# A nanobody on the helical face of a Bacteroides DUF4248 protein

The surface this nanobody covers is mostly helix, edged with loops, and mixes aromatic and small side chains with a few acidic ones. It belongs to a DUF4248 domain-containing protein from an unclassified Bacteroides.

The target sequence: MHQTLTPRSYGVKELASIYFPNIAPASASIRLKRWIRTTPALLTALAETNYRLSSRILTPRQVEIICTEFGQP

The starting nanobody: QVQLQESGGGLVQAGGSLRLSCAASGNSVSNYIMGWYRQAPGKEREFVASILRSGYAVYADSVKGRFTISRDNAKNTVYLQMNSLKPEDTAVYYCAVDDLRGIPNGERYTYWGQGTQVTVSS

This is the structural model for those sequences.
Amino acid sequence: MHQTLTPRSYGVKELASIYFPNIAPASASIRLKRWIRTTPALLTALAETNYRLSSRILTPRQVEIICTEFGQP
Amino acid sequence: QVQLQESGGGLVQAGGSLRLSCAASGNSVSNYIMGWYRQAPGKEREFVASILRSGYAVYADSVKGRFTISRDNAKNTVYLQMNSLKPEDTAVYYCAVDDLRGIPNGERYTYWGQGTQVTVSS
Repeated sequence: MHQTLTPRSYGVKELASIYFPNIAPASASIRLKRWIRTTPALLTALAETNYRLSSRILTPRQVEIICTEFGQP
Repeated sequence: QVQLQESGGGLVQAGGSLRLSCAASGNSVSNYIMGWYRQAPGKEREFVASILRSGYAVYADSVKGRFTISRDNAKNTVYLQMNSLKPEDTAVYYCAVDDLRGIPNGERYTYWGQGTQVTVSS
């Protein structure tokens, strides 16, 4: 990874590609969404910020929540 | 690797309270998403409560307002405070943990305790 994750908005595909750099961005996006969907407490926490599994853009708050649980890429 | 041991189960009358404990060894409870699940005879294991590494807690609808999950890092223990107990809460309660920090580069792991029996009499 060429950059430390900064506190800003990210596309879901963009963030997923940072976590899974060795697969296609579309596949990375699917994997990230699956990990969120299969972690009920994380999905619930994100939903409180208006996240939906159909979301394409993540707010800085949503990125922070994800990174706290997954760790820095 | 983490080992989990539940305790605090027992027999209690409806309306009563119990506190379940899940003591961890081999790793810190602060590294995990922690959860409580339960299984009644003849039923599938069901979700009860979970707490994120951040401290955000979620509950099954059937236990909201009655149960509270918490974590004590100093004692390396996770608790489930169960108030206003009902006969339908009777089950074996299991502590479980997830370590999502390894998932970007590896397989997801869930670790389970052995379970503790909770019996609520009418």

All structures and changes in binding here are computed, not measured. Residues are numbered sequentially along each chain, with no antibody numbering scheme. Each candidate is built on and compared with the baseline, the best design so far.

## Ile103 to Val

Following the replacement of isoleucine 103 with valine, the binder is predicted to bind less tightly. In CDR3, Ile103 packs against the target's Trp35. Valine is one carbon shorter and may not reach as well, though the candidate has no reliable pose to confirm this.

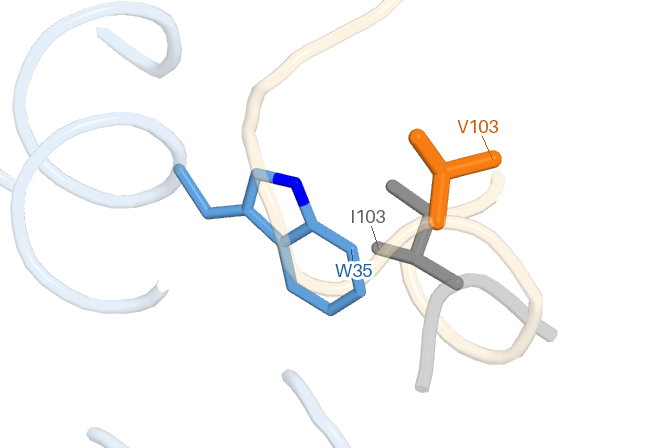
Ile103 to Val by target Trp35, overlaid on the baseline pose, with the old side chain gray, the new orange and target residues blue. Dashes in these pictures mark polar contacts in a single prediction; a bond that most other predictions lack is treated as absent in the text.

## Leu52 to Met

Changing leucine 52 to methionine likely disfavors complex formation. This CDR2 leucine rests on the target's Ala41, Leu42 and Glu69. The new pose is uncertain, but a flexible, unbranched chain may fill that space less snugly.

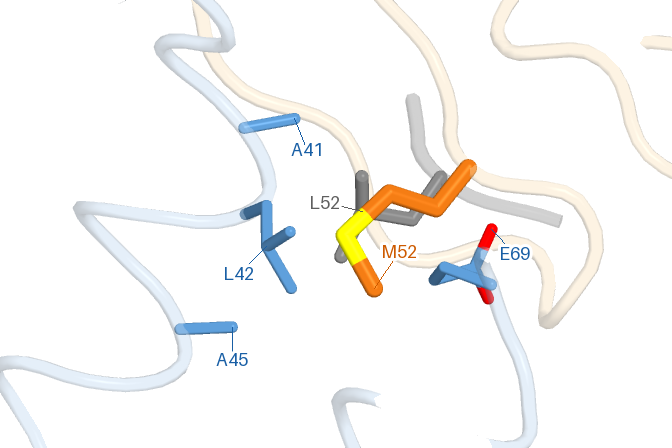
Leu52 to Met near target Ala41, Leu42 and Glu69.

## Leu52 to Met, Arg53 to Met

Changing both leucine 52 and arginine 53 to methionine is predicted to be very unfavorable for binding. Arg53 hydrogen-bonds to the target's Thr68 backbone and lies against Glu69. No dependable pose emerges, but the drop exceeds that of Met52 alone, suggesting that arginine's polar tip matters.

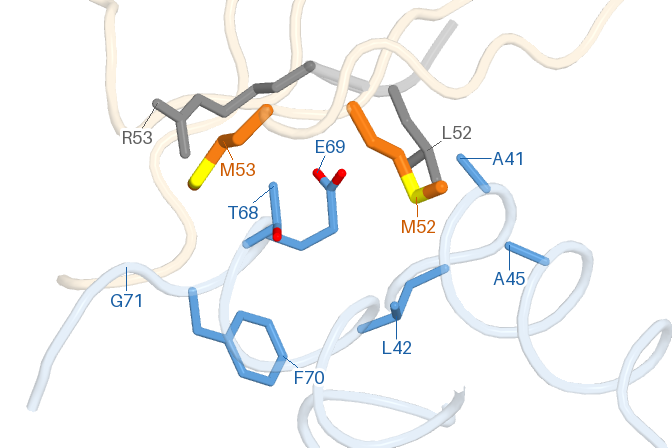
Met52 and Met53 near target Ala41, Thr68 and Glu69.

## Leu100 to Arg

Think of leucine 100 to arginine as a large downgrade to predicted binding. The CDR3 leucine packs on the target's Phe70. A charge probably suits that aromatic surface poorly, although the arginine cannot be placed with confidence.

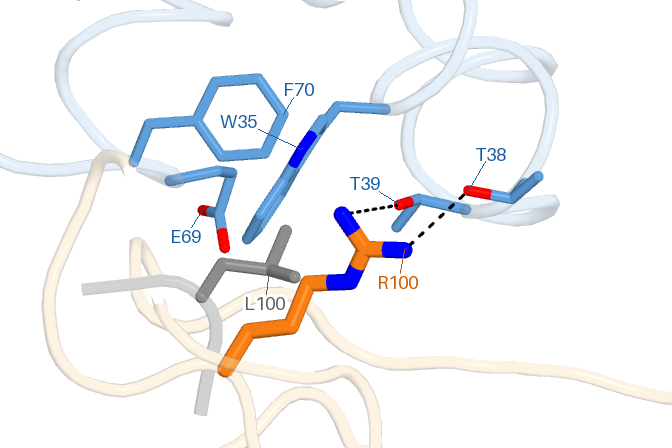
Leu100 to Arg near target Trp35 and Phe70.

## Ala57 to Leu

Here alanine 57 to leucine keeps predicted binding steady. Neither residue at this CDR2 position makes lasting contact. Elsewhere, the binder's Phe47 and Ser50 gain the target's Ala41 and Ile33 gains Glu69, while Leu52 loses Leu42. The baseline keeps alanine.

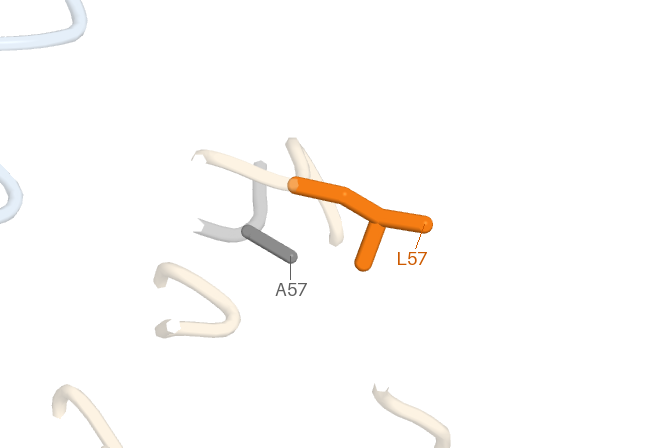
Ala57 to Leu, with no target residue close enough to draw.

## Val58 to Glu

Valine 58 to glutamate, applied to this binder, yields a much looser predicted complex. Val58, in CDR2, sits on the target's Ala41 and Thr44. The pose becomes unreliable, plausibly because these small residues offer no countercharge to a carboxylate.

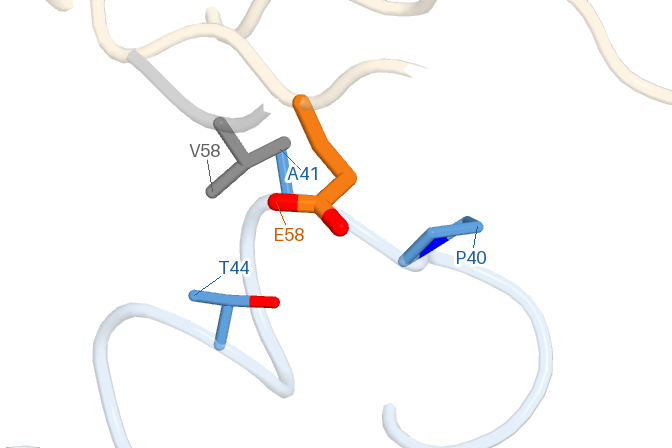
Val58 to Glu near target Ala41 and Thr44.

## Tyr56 to Glu

With tyrosine 56 changed to glutamate, the binder is expected to bind more tightly. The CDR2 tyrosine lies across the target's Thr44, Ala45 and Glu48. Glutamate trades that packing for a salt bridge with the target's Arg61, which seems to outweigh having the like charge of Glu48 nearby.

Elsewhere, the binder's Tyr37 gains Pro40, and Phe47 and Ser50 gain Ala41, while Leu52 loses Leu42. This candidate becomes the baseline.

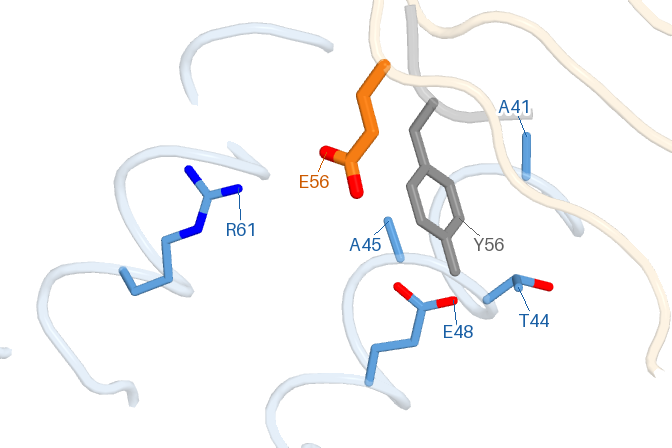
Tyr56 to Glu near target Glu48 and Arg61.

## Glu56 to Arg, Ala57 to Ile

Glutamate 56 to arginine with alanine 57 to isoleucine likely leaves complex formation unaffected. The charges swap roles: Arg56 pairs with the target's Glu48 and sits near the like-charged Arg61, so either sign can apparently find a partner. Ile57 makes no stable contact. The binder's Ser54 gains a hydrogen bond to Glu69, and its Lys64 loses a salt bridge to Glu48. Neither replacement is kept.

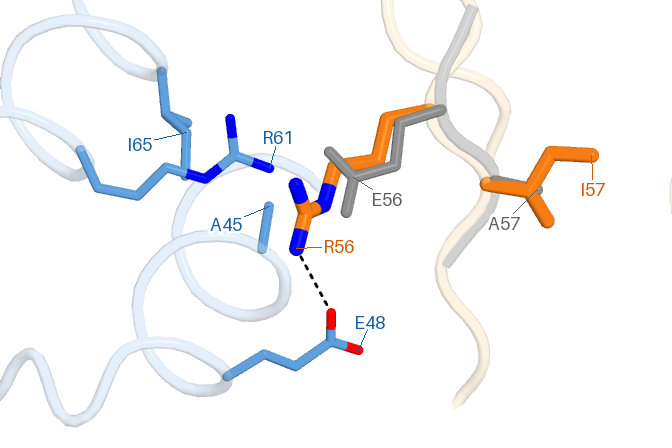
Glu56 to Arg and Ala57 to Ile near target Glu48 and Arg61.

## Asn31 to Arg

Asparagine 31 to arginine is neutral for predicted binding. This CDR1 position has no persistent target contact before or after, and the baseline stands.

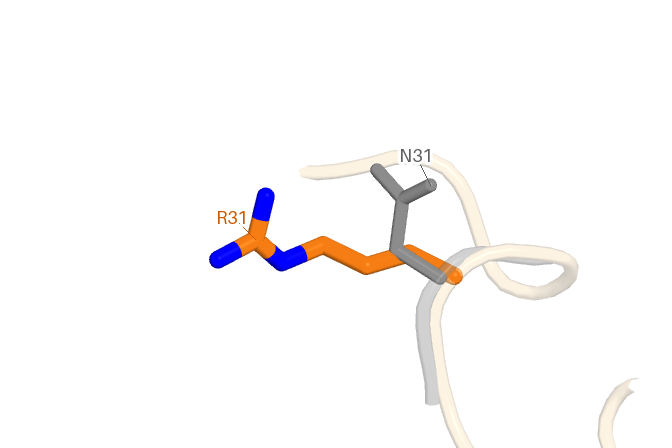
Asn31 to Arg, with no target residue in drawing range.

## Leu52 to Asn, Ile103 to Phe

Consider leucine 52 to asparagine plus isoleucine 103 to phenylalanine a major downgrade to modelled binding. In the baseline, Leu52 touches the target's Ala41 and Glu69, and Ile103 nestles among Phe20, Trp35 and Phe70. Asparagine may be too polar or phenylalanine too bulky; with two changes and an uncertain pose, neither can be singled out.

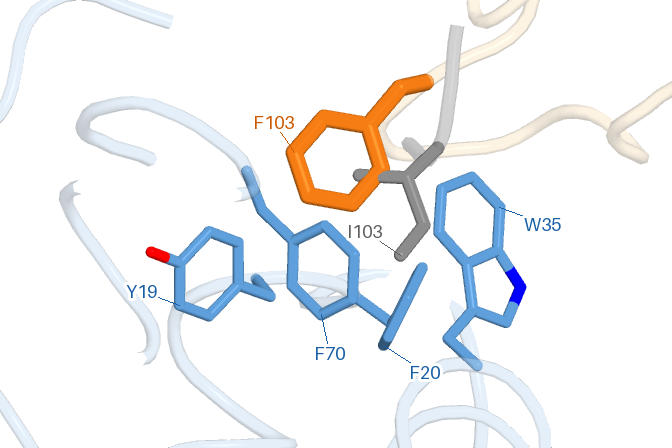
Ile103 to Phe among target Phe20, Trp35 and Phe70.

## Ile103 to Pro, Arg108 to Gly

Here isoleucine 103 to proline with arginine 108 to glycine lowers predicted binding. Both CDR3 positions lose their hold. Gone are isoleucine's aromatic contacts, along with arginine's packing by the target's Trp35 and its hydrogen bonds to Thr38 and Thr39. New contacts from the binder's Leu100 to Thr39 and Glu107 to Trp35 apparently do not compensate.

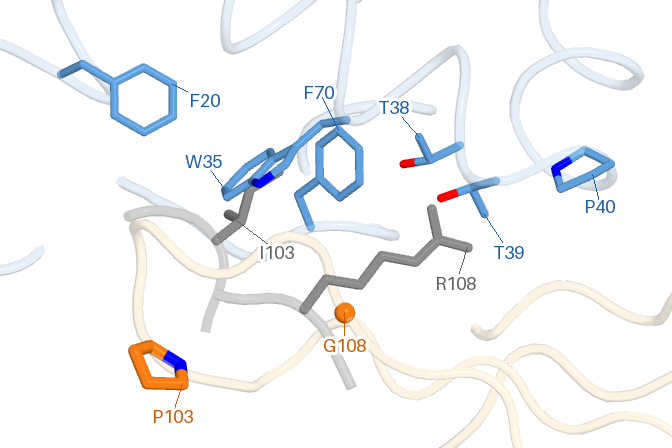
Ile103 to Pro and Arg108 to Gly near target Trp35, Thr38 and Thr39.

## Leu52 to Gln, Val58 to Ile

Leucine 52 to glutamine and valine 58 to isoleucine together yield a far looser binder in the prediction. Both original residues touch the target's Ala41, and Val58 also covers Thr44 and Ala45. Added polarity or added bulk could disturb this close fit, but no trustworthy pose shows which.

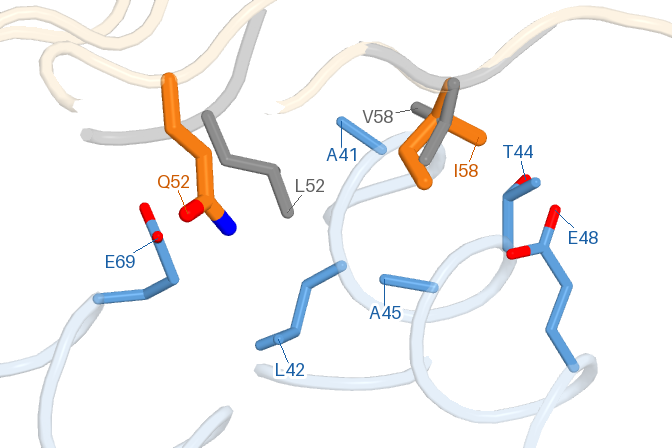
Leu52 to Gln and Val58 to Ile, overlaid on the baseline pose by target Ala41, Thr44 and Glu69.

## Tyr59 to Ile

After changing tyrosine 59 to isoleucine, the binder should bind about as tightly as the baseline, by prediction. Either CDR2 side chain only grazes the target's Thr44, and the binder's Ser50 loses Ala41 at no evident cost. Tyrosine stays.

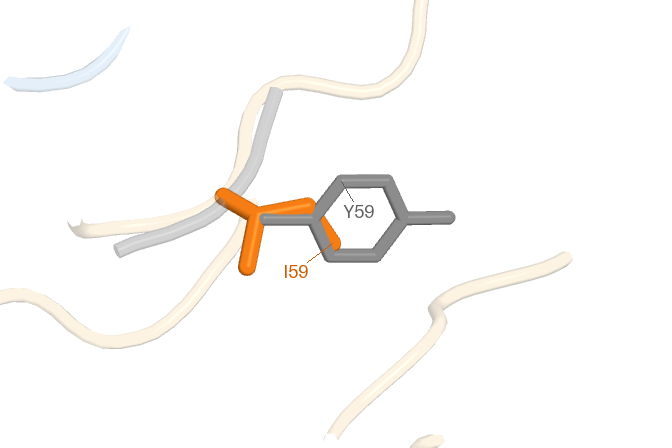
Tyr59 to Ile, with no target residue near enough to show.

## Ser54 to Arg, Val58 to Thr

Serine 54 to arginine with valine 58 to threonine likely disfavors complex formation strongly. The backbone of Ser54, in CDR2, hydrogen-bonds to the target's Glu69. Arginine might crowd that spot, while threonine brings a hydroxyl to valine's patch on Ala41, Thr44 and Ala45. The pose is unresolved, and either could be responsible.

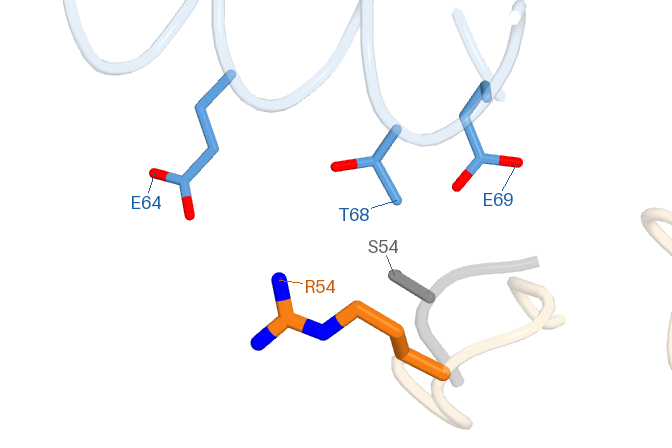
Ser54 to Arg, overlaid on the baseline pose near target Thr68 and Glu69.

## Leu100 to Val, Pro104 to Arg

Leucine 100 to valine with proline 104 to arginine is predicted to be highly favorable for binding. Valine keeps leucine's contacts with the target's Trp35 and Phe70. Where Pro104 merely brushes Tyr19, arginine packs against the target's His2 and Pro73, hydrogen-bonding to His2 and the Pro73 backbone. The framework's Phe47 also gains Thr44.

Reaching both ends of the target chain is a plausible source of the gain, but neither replacement is tested alone. Both enter the baseline.

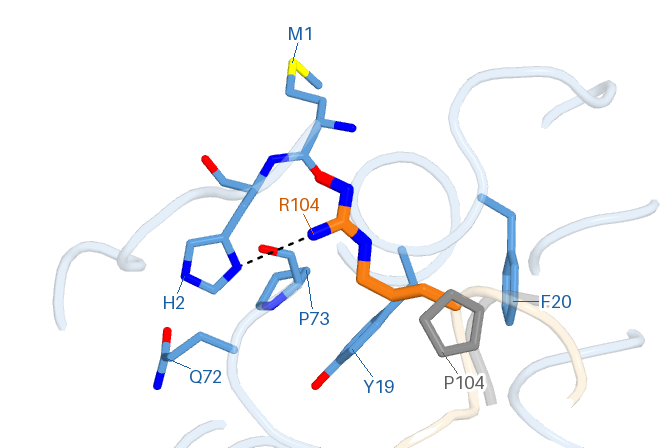
Pro104 to Arg near target His2, Tyr19 and Pro73.

## Ile33 to Lys

Think of isoleucine 33 to lysine as a steep downgrade to expected binding. This CDR1 residue only skims the target's Thr39, Ala41 and Glu69, and the candidate has no convincing pose. Such light contacts do not explain the size of the loss.

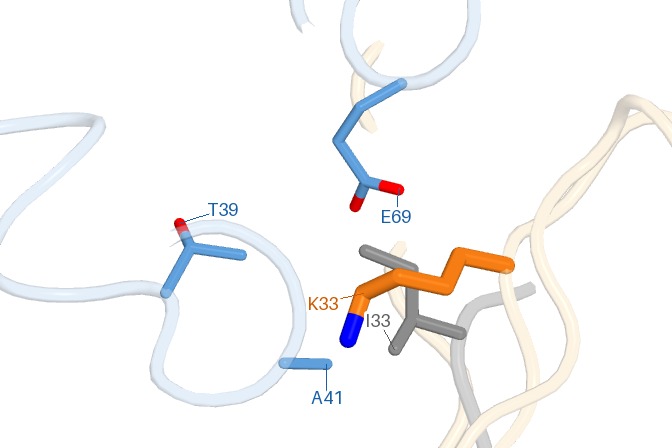
Ile33 to Lys near target Thr39, Ala41 and Glu69.

## Arg108 to Lys

Here arginine 108 to lysine sharply lowers predicted binding. Lysine keeps the charge, the packing on the target's Trp35 and the bond to the Thr38 backbone, and it touches Thr39. However, it loses the hydrogen bonds to both threonine side chains. Arginine's broad guanidinium group seems to serve several partners at once in a way a single amine cannot.

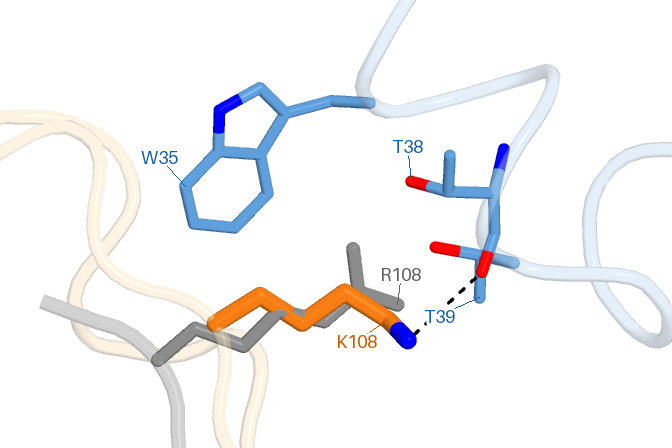
Arg108 to Lys near target Trp35, Thr38 and Thr39.

## Leu52 to Ile, Arg101 to His

Applied together, leucine 52 to isoleucine and arginine 101 to histidine yield a much weaker predicted binder. Ile52 still meets the target's Ala41 and Glu69. In CDR3, Arg101 lightly touches Glu69 and Phe70, and histidine only Phe70. Altered branching or a lost charge near Glu69 may matter, but the contacts change too little to say.

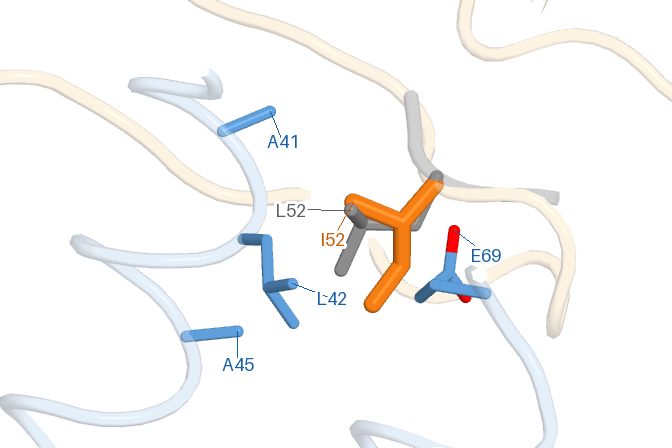
Leu52 to Ile near target Ala41 and Glu69.

## Tyr59 to Arg, Glu107 to Ser

Following tyrosine 59 to arginine and glutamate 107 to serine, the binder is expected to match the baseline. Before and after, position 59 just brushes the target's Thr44 and position 107, in CDR3, its Trp35. The binder's Ser50 again loses Ala41. Neither replacement is carried forward.

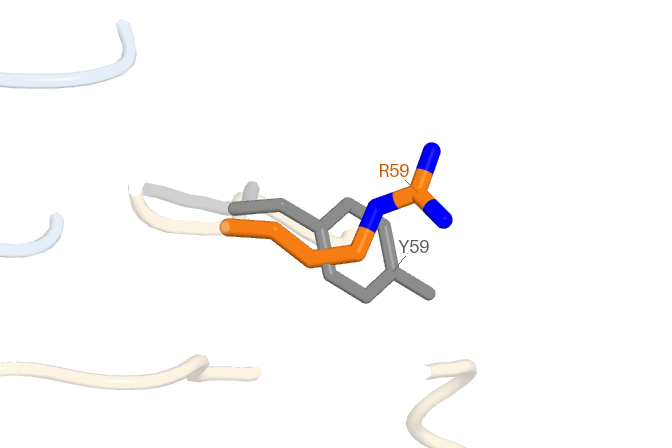
Tyr59 to Arg, with no target residue close enough to appear.

## What this target wants from a binder

The best design carries tyrosine 56 to glutamate, leucine 100 to valine and proline 104 to arginine. It is predicted to bind far better than the start, with a confidently modelled interface.

Its sequence: QVQLQESGGGLVQAGGSLRLSCAASGNSVSNYIMGWYRQAPGKEREFVASILRSGEAVYADSVKGRFTISRDNAKNTVYLQMNSLKPEDTAVYYCAVDDVRGIRNGERYTYWGQGTQVTVSS

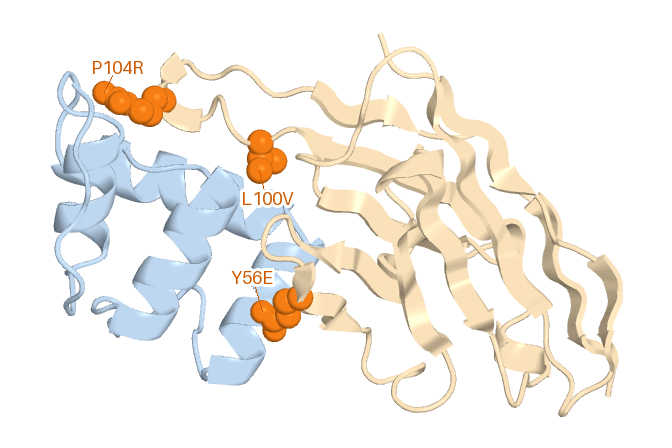
The final complex, target pale blue and binder pale orange, with changed side chains as orange spheres.

In CDR3, the predictions favor branched hydrophobic residues, Val100 and Ile103, against the target's aromatic patch around Trp35 and Phe70. They favor arginine specifically at 108, for the target's Thr38 and Thr39, and support Arg104 reaching His2 and Pro73 when paired with Val100.

In CDR2, they favor Leu52 and Val58 around the target's Ala41, with Arg53 and Ser54 bonding near Glu69. Position 56 does well with a charge that can pair with the target's Arg61 or Glu48. The framework contributes Tyr37 and Phe47 on Pro40, and Lys64 on Glu48.

Binder positions 31, 57, 59 and 107 appear tolerant. The predictions argue against a charge at 33, 58 or 100, and against assuming that similar side chains are interchangeable at 52, 103 or 108.